Design review of a minibinder for a polymer-forming cytoskeletal family protein from Bacteriovoracales

Target sequence: MAEYIEIKQQEFSFFGKGSSITGKFNLRGTTRLSSSVEGELTMTDSSDLTIETEGQFLGTINCHNVEIHGRFSGKINATGKVTIFPSAFVKGELIARSINIGPGASVNINGHTLEK

Starting binder sequence: GPKYEVKAYAYLNKKTGIVNLSVQILKKSKEGDKFVNFNYQSIPLDEVDDFLGNKLVEKIKQSNLDKIPEKKKKELLKEAKEKAEEAVKKALQ

The two are predicted to dock like this:
């Protein structure tokens, strides 16, 4: 029996609160953003990406699934689902297999779903 | 050729004065409907007329509509604007 099996699995946080980072990022594994990041972020596997309430991203994200609780501006290319939570501010273009927008989110987006 | 559907709906959040507008162009298929274009916009009430008149069609054109013949594209854009205007008018009653 695994000790971490249920709800106690340690969350992985890549960027600390209060920092501001610019660049190109190729990341693996469950990733949570709690800081200001600008540039191009590519998830090189199918792990979930989360922009936390205090996080914000400006630029391009290439990923599988992404949850947005904080701020995003730019373009998202998702091979899976984009979920926008009520706390979020999202502006730009989204391409995904599916998109879910929570009531109360501030959203100014356009886009389309994947054809395949 | 392919069959398309245009949907629009809107609602006003009276506490914030924000109009939330959804405009969608779907491609019908037997595998299910696919969004060829979607636009979700949170628009301050005092900006909504300008958005509908001057910005909505340009926002839709920014999406990937390249595979739609130009004549059909013009028809879909016209329908999207008309339905968005109707939805907003209804939401503001």
């Amino acid at each position: 029996m695994a000790e971490y099996i249920e709800i106690k699995q340690q969350e992985f946080s890549f960027f600390g609160k209060g920092s501001s980072i610019t660049g190109k990022f190729n990341l693996r594994g469950t990733t949570r953003l709690s800081s200001s990041v600008e540039g191009e972020l590519t998830m090189t596997d199918s792990s979930d990406l989360t922009i936390e309430t205090e996080g914000q991203f400006l630029g391009t994200i290439n990923c599988h699934n992404v949850e947005i609780h904080g701020r995003f501006s730019g373009k998202i290319n998702a091979t899976g689902k984009v979920t926008i939570f009520p706390s979020a501010f999202v502006k730009g273009e989204l391409i995904a297999r599916s998109i879910n927008i929570g009531p109360g989110a501030s959203v100014n987006i356009n886009g389309h779903t994947l054809e395949k | 050729g392919p069959k398309y559907e245009v949907k629009a709906y809107a609602y006003l959040n009276k506490k914030t004065g924000i109009v939330n507008l959804s405009v969608q162009i779907l491609k019908k298929s037997k595998e299910g409907d696919k969004f060829v274009n979607f636009n979700y916009q949170s628009i301050p009430l005092d900006e909504v007329d300008d958005f509908l008149g001057n910005k909505l069609v340009e926002k839709i054109k920014q999406s990937n509509l390249d595979k739609i013949p130009e004549k059909k594209k013009k028809e879909l854009l016209k329908e999207a604007k008309e339905k968005a205007e109707e939805a907003v008018k209804k939401a503001l009653q």

All structures and binding effects described here were computed, and none is an experimental finding.

Round 1. The replacements K34R and F38L were made in the binder's third strand. The starting design had no reliable placement on the target, so neither old residue had assignable contacts. The predicted effect on binding was strongly positive, and this became the parent sequence. R34 lay against target E115, formed a salt bridge with it and hydrogen-bonded to the backbone of target T113. L38 rested on target I99 and paired its backbone with target G111. Arginine's reach and leucine's smaller, more flexible side chain may have helped the strands align, though their contributions could not be separated.

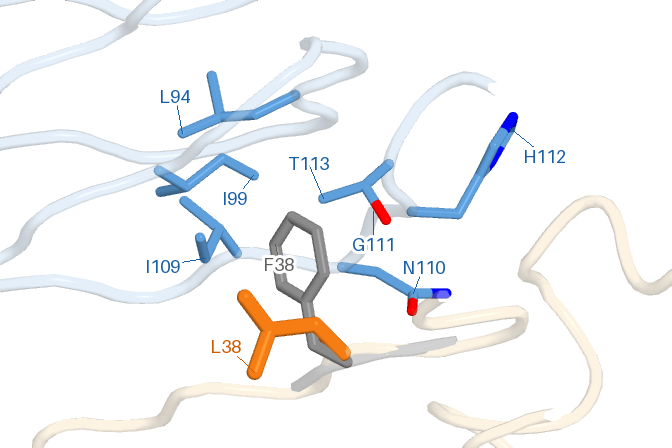
F38L is shown near target I99 and G111, with the old side chain gray, the new one orange and target residues blue. Only one of the repeated predictions is pictured each time, with dashes for its possible hydrogen bonds; only those that persist from model to model count as bonds in the text.

Round 2. E31D, N39E and S63N were introduced together. The binder's loop residues E31 and S63 had grazed target K116 and N110, respectively, while N39, in the third strand, had hydrogen-bonded to target N110. The set was predicted to destabilize the complex severely and was dropped. No dependable binding mode remained. Exchanging a neutral amide for a charged group beside target N110 was one possible cause.

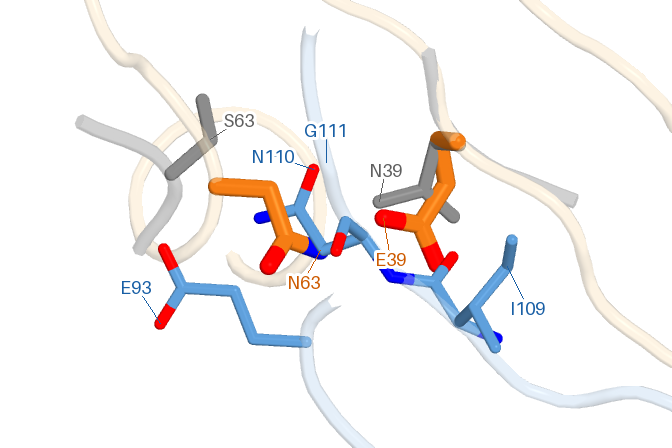
N39E and S63N are overlaid on the parent's pose near target E93 and N110.

Round 3. S42N altered a third-strand serine that had sat against target S106, hydrogen-bonded to target V107 through both backbone and side chain, and used its backbone to bond with target N108. With this replacement, predicted affinity fell sharply, and the parent sequence was kept. The variant could not be placed with confidence. Serine's short hydroxyl side chain probably fitted close to the target backbone, where a larger group lacked room.

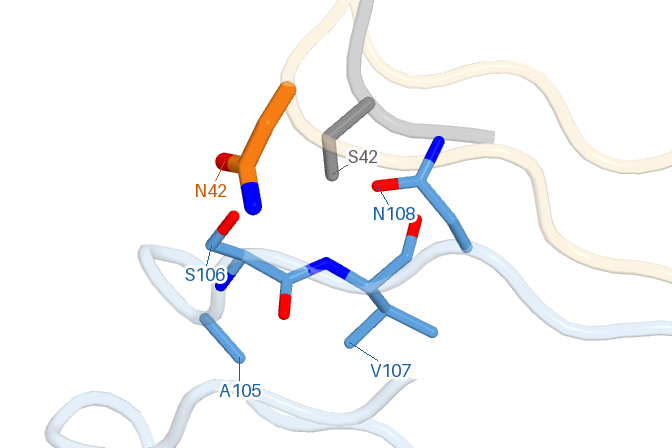
S42N is overlaid on the parent's pose beside target S106, V107 and N108.

Round 4. R34K, N39F and Y40L all lay in the third strand. R34 had engaged target T113 and E115, N39 had bonded to target N110, and Y40 had covered target I101, V107 and I109 while pairing its backbone with the last of these. The modelled effect on binding was strongly negative, so the set was discarded. The binder lost its defined position. Shorter reach at 34, a lost amide at 39 and less hydrophobic cover at 40 could each have contributed.

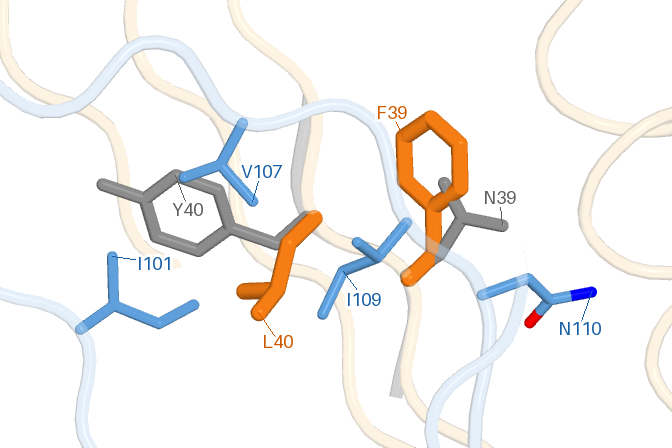
Y40L and N39F are overlaid on the parent's pose near target I101, V107, I109 and N110.

Round 5. N39M and S63D changed two binder residues beside target N110, the first having hydrogen-bonded to it and the second having only brushed it. In the model, the pair greatly destabilized the complex and was not retained. No credible arrangement emerged. Methionine could not reproduce the amide's hydrogen bonding, although the new charge at 63 may also have mattered.

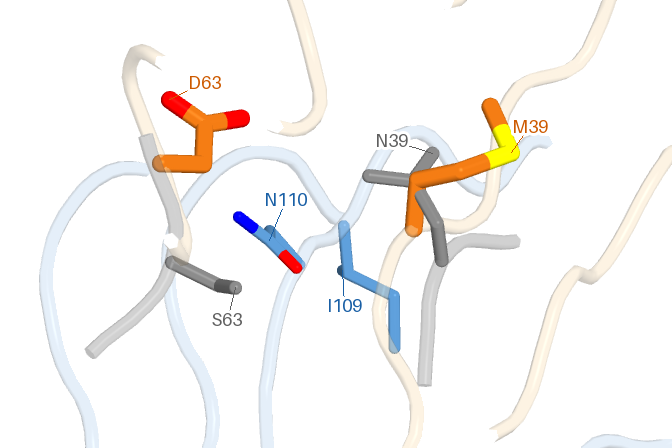
N39M and S63D are overlaid on the parent's pose near target I109 and N110.

Round 6. Y11A removed an aromatic ring from the binder's first strand, where it had lightly touched target loop residues P103 and G104. With alanine there, expected affinity dropped steeply, and Y11 was kept. The docking became uncertain. Such faint contacts did not explain so large a loss, and the ring may instead have supported the binder's own fold.

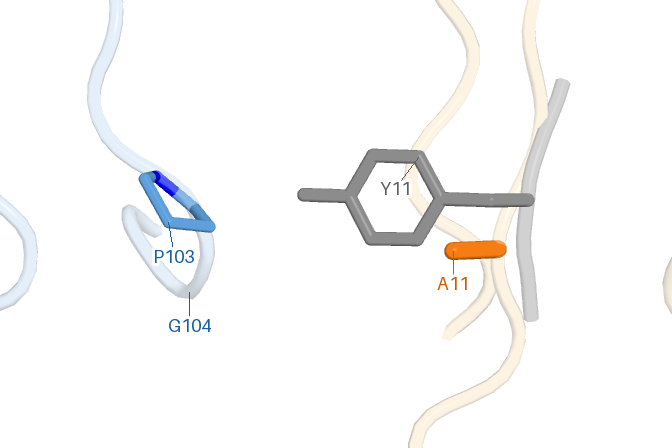
Y11A is shown near target P103 and G104.

Round 7. Y40L was combined with I60V. Y40 had spanned target I101, V107 and I109, whereas I60, in the binder's first helix, had made no lasting target contact. The computed effect on binding was heavily negative, and the parent sequence stood. No interface could be trusted. As in round 4, leucine may have covered too little of the hydrophobic patch, but a smaller residue at 60 could also have loosened the binder.

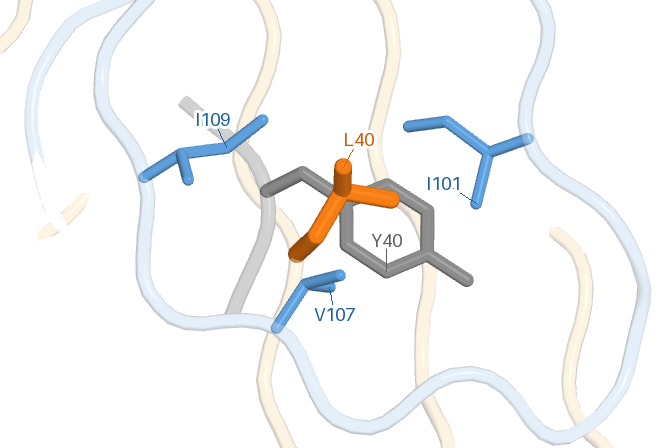
Y40L is shown beside target I101, V107 and I109.

Round 8. F35Y, V36S and L38N were made along the third strand. F35 had lain against target T113 and hydrogen-bonded to it through the main chain, V36 had skimmed target G111 and H112, and L38 had met target I99 and G111. The predicted outcome was a much less stable complex, and none was carried forward. The variant had no clear binding position. All three added polarity, which may have weakened hydrophobic packing, and serine and asparagine also tend to favor strands less than the residues they replaced.

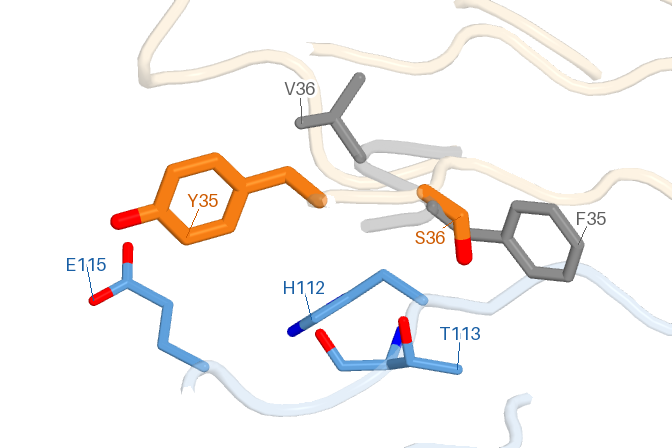
F35Y and V36S are overlaid on the parent's pose near target H112, T113 and E115.

Round 9. L38M and N39H replaced the leucine resting on target I99 and the asparagine bonded to target N110. With these replacements, modelled affinity fell a long way, so both were dropped. No convincing complex formed. Although they kept a hydrophobic and a polar side chain, one or both positions may have required a particular shape as well.

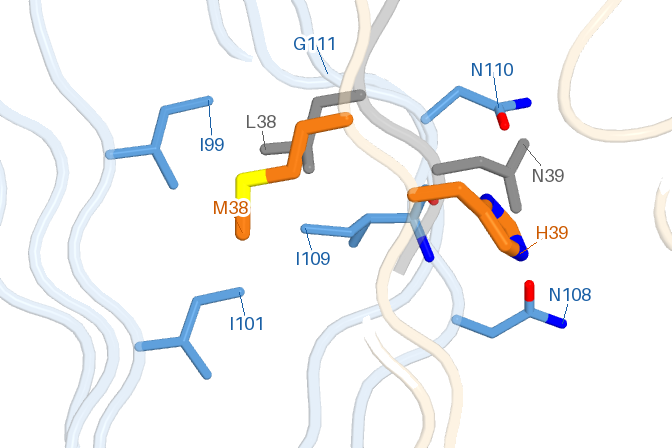
L38M and N39H are shown near target I99, N110 and G111.

Round 10. F51Y added a hydroxyl to a residue in the binder's first helix that had made no sustained contact with the target. The predicted effect on binding was positive, and the variant became the parent sequence. Y51 also stayed clear of the target, so contacts did not account for the gain. An indirect influence on the binder's fold was possible.

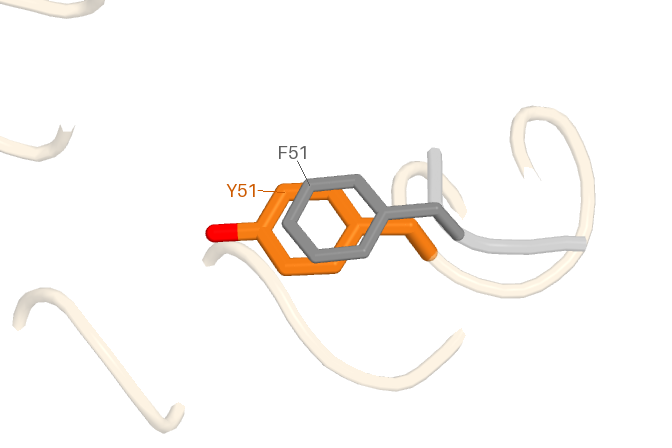
F51Y is shown, with no target residue close enough to be drawn.

Round 11. R34W, L38F and S42I put bulkier hydrophobic side chains on the third strand. In this parent, R34 had simply lain against target E115, L38 had met target I99 and G111, and S42 had engaged target S106, V107 and N108. The set was computed to destabilize the complex greatly and was discarded. Its placement was unresolved. The loss of serine echoed round 3, but removing the charge at 34 or restoring phenylalanine at 38 might equally have been responsible.

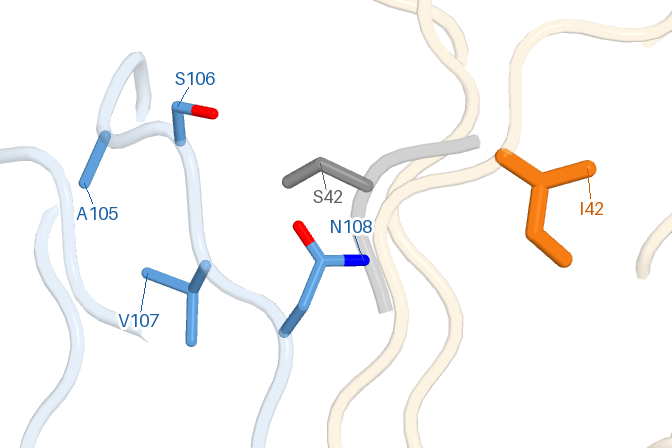
S42I is overlaid on the parent's pose beside target S106, V107 and N108.

Round 12. R34L alone replaced the arginine lying against target E115. With leucine there, predicted affinity fell drastically, and R34 was retained. No reliable contacts remained. Although this parent had shown no salt bridge at that position, a long, positive side chain probably suited the acidic neighbor better than a short hydrocarbon.

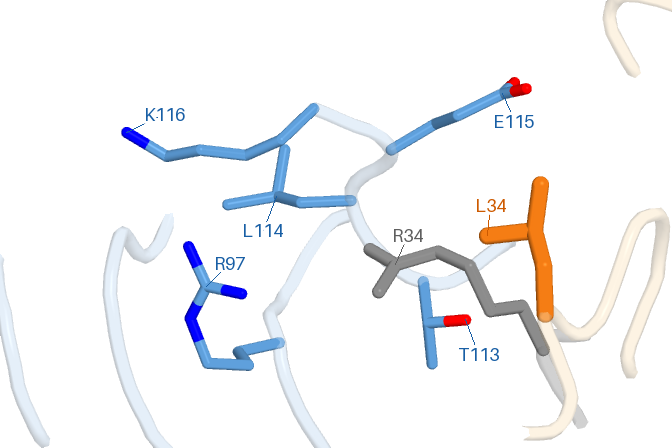
R34L is overlaid on the parent's pose near target T113, L114 and E115.

Round 13. L38R and S63W changed the binder's contact with target I99 and its glancing approach to target N110. The expected effect on binding was strongly negative, and neither was kept. The binder no longer docked in a definite way. A charge against isoleucine was likely unfavorable, and tryptophan may have crowded the edge of the interface.

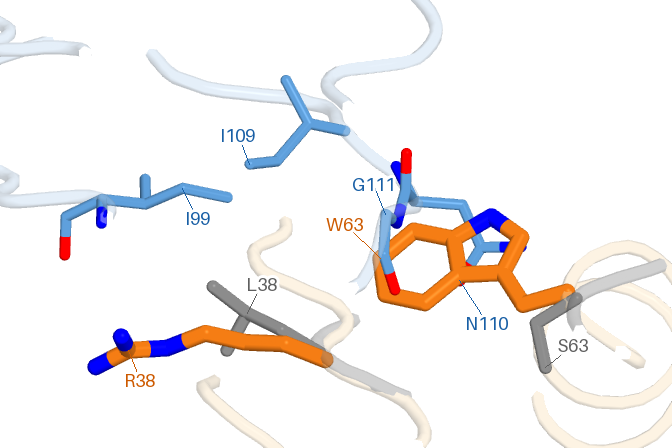
L38R and S63W are overlaid on the parent's pose near target I99 and N110.

Round 14. R34K and N39I were combined with Q41F. R34 had touched target E115 and N39 had bonded to target N110. Q41, also in the third strand, had lain against target N108 and hydrogen-bonded to both it and the backbone of target I109. The modelled outcome was a far less stable complex, leaving the parent sequence in place. The pose was indeterminate. Losing two amides offered a likely reason, so lysine's adequacy at 34 remained unsettled.

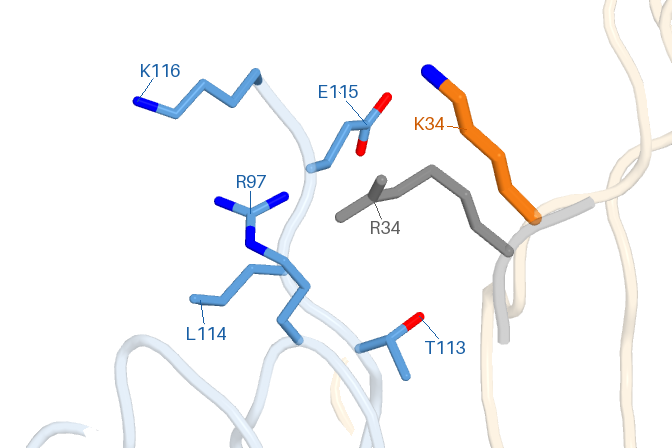
R34K is overlaid on the parent's pose near target T113 and E115.

Round 15. L38F, N39K and Q41K altered the binder residues facing target I99, N110 and N108, respectively. With this set, computed affinity dropped sharply, and it was not adopted. No trustworthy interface appeared. Lysine can donate hydrogen bonds but cannot accept them as an amide does, and the return to phenylalanine may have added to the loss.

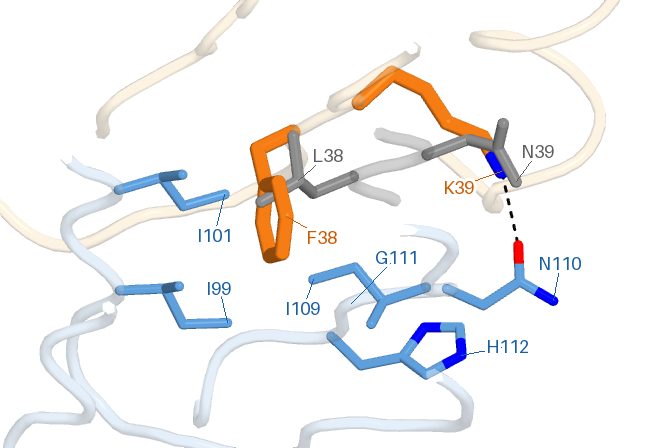
L38F and N39K are shown near target I99, N110 and G111.

Round 16. G32P replaced a glycine in the loop before the binder's third strand, which had had no persistent target contact. The predicted effect on binding was negative, and G32 stayed. The complex kept a defined pose, with P32 just reaching target T113 and E115. Proline's rigid backbone may have constrained the loop at a cost these light contacts did not repay.

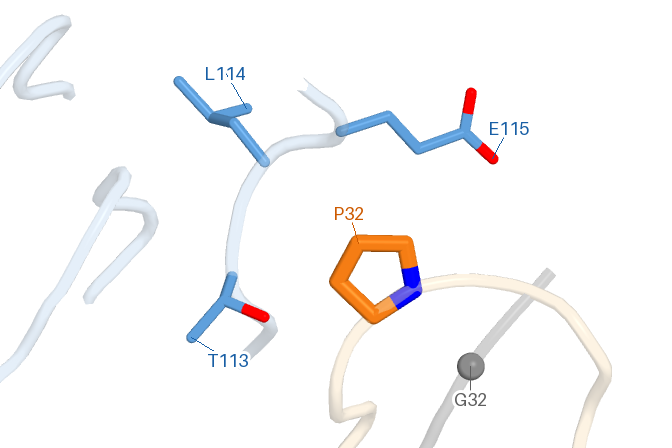
G32P is shown near target T113 and E115, with the old binder overlaid on the new pose.

Round 17. N39F and Q41F exchanged the binder amides bonded to target N110, N108 and I109 for aromatic rings. The pair was predicted to destabilize the complex severely and was dropped. The binder had no settled position. Neither ring could supply the lost side-chain hydrogen bonds, which suggested that this polar stretch needed polar partners.

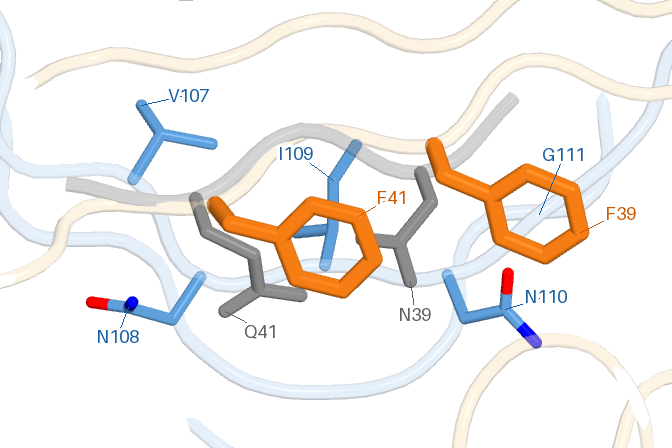
Q41F and N39F are overlaid on the parent's pose near target N108, I109 and N110.

Round 18. K27E was made in the binder's second strand, with L45K and Q62E in its first helix. K27 had grazed target E115, L45 had made no steady target contact, and Q62 had brushed target N110. With these replacements, predicted affinity rose greatly, and all three were carried forward. E27 and K45 made no lasting target contact, E62 still only brushed target N110, and the backbone of binder E31 gained a hydrogen bond to target K116. These small changes did not fully explain the gain. Altered surface charge may have repositioned the loop or steadied the fold, but no single replacement could be credited.

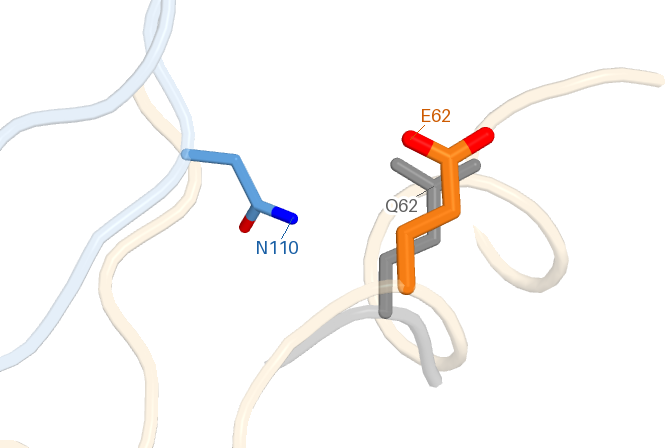
Q62E is shown beside target N110.

The round 18 design was the best overall, with a confidently modelled interface and far better predicted binding than the start. It carried K27E, K34R, F38L, L45K, F51Y and Q62E.

Final binder sequence: GPKYEVKAYAYLNKKTGIVNLSVQILEKSKEGDRFVNLNYQSIPKDEVDDYLGNKLVEKIKESNLDKIPEKKKKELLKEAKEKAEEAVKKALQ

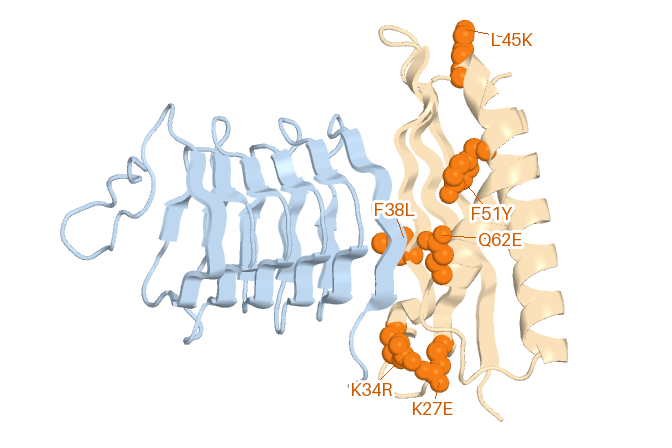
The final complex is shown with the target pale blue, the binder pale orange and side chains that differ from the start as orange spheres.

The predictions favored a binder strand paired with the target's C-terminal strand, with binder F35, L38, Y40 and S42 bonded backbone to backbone with target T113, G111, I109 and V107, respectively. Hydrophobic side chains suited the nonpolar contacts, with L38 on target I99, Y40 across target I101, V107 and I109, and F35 against target T113. Amides suited the target's asparagines, with binder N37 and N39 at N110 and Q41 at N108, and the backbone of binder K59 also bonded to target N110. The binder strand was flanked by a small hydroxyl at 42 and an arginine at 34, which in the final design formed a salt bridge with target E115.

Taken singly, the replacements argued against asparagine at binder position 42, leucine at 34, alanine at 11 and proline at 32. Every variant that changed L38, N39, Y40 or Q41 was also predicted to bind far worse, though always with other replacements present. The predictions therefore favored preserving this strand once it was established and seeking further gains in the surrounding scaffold.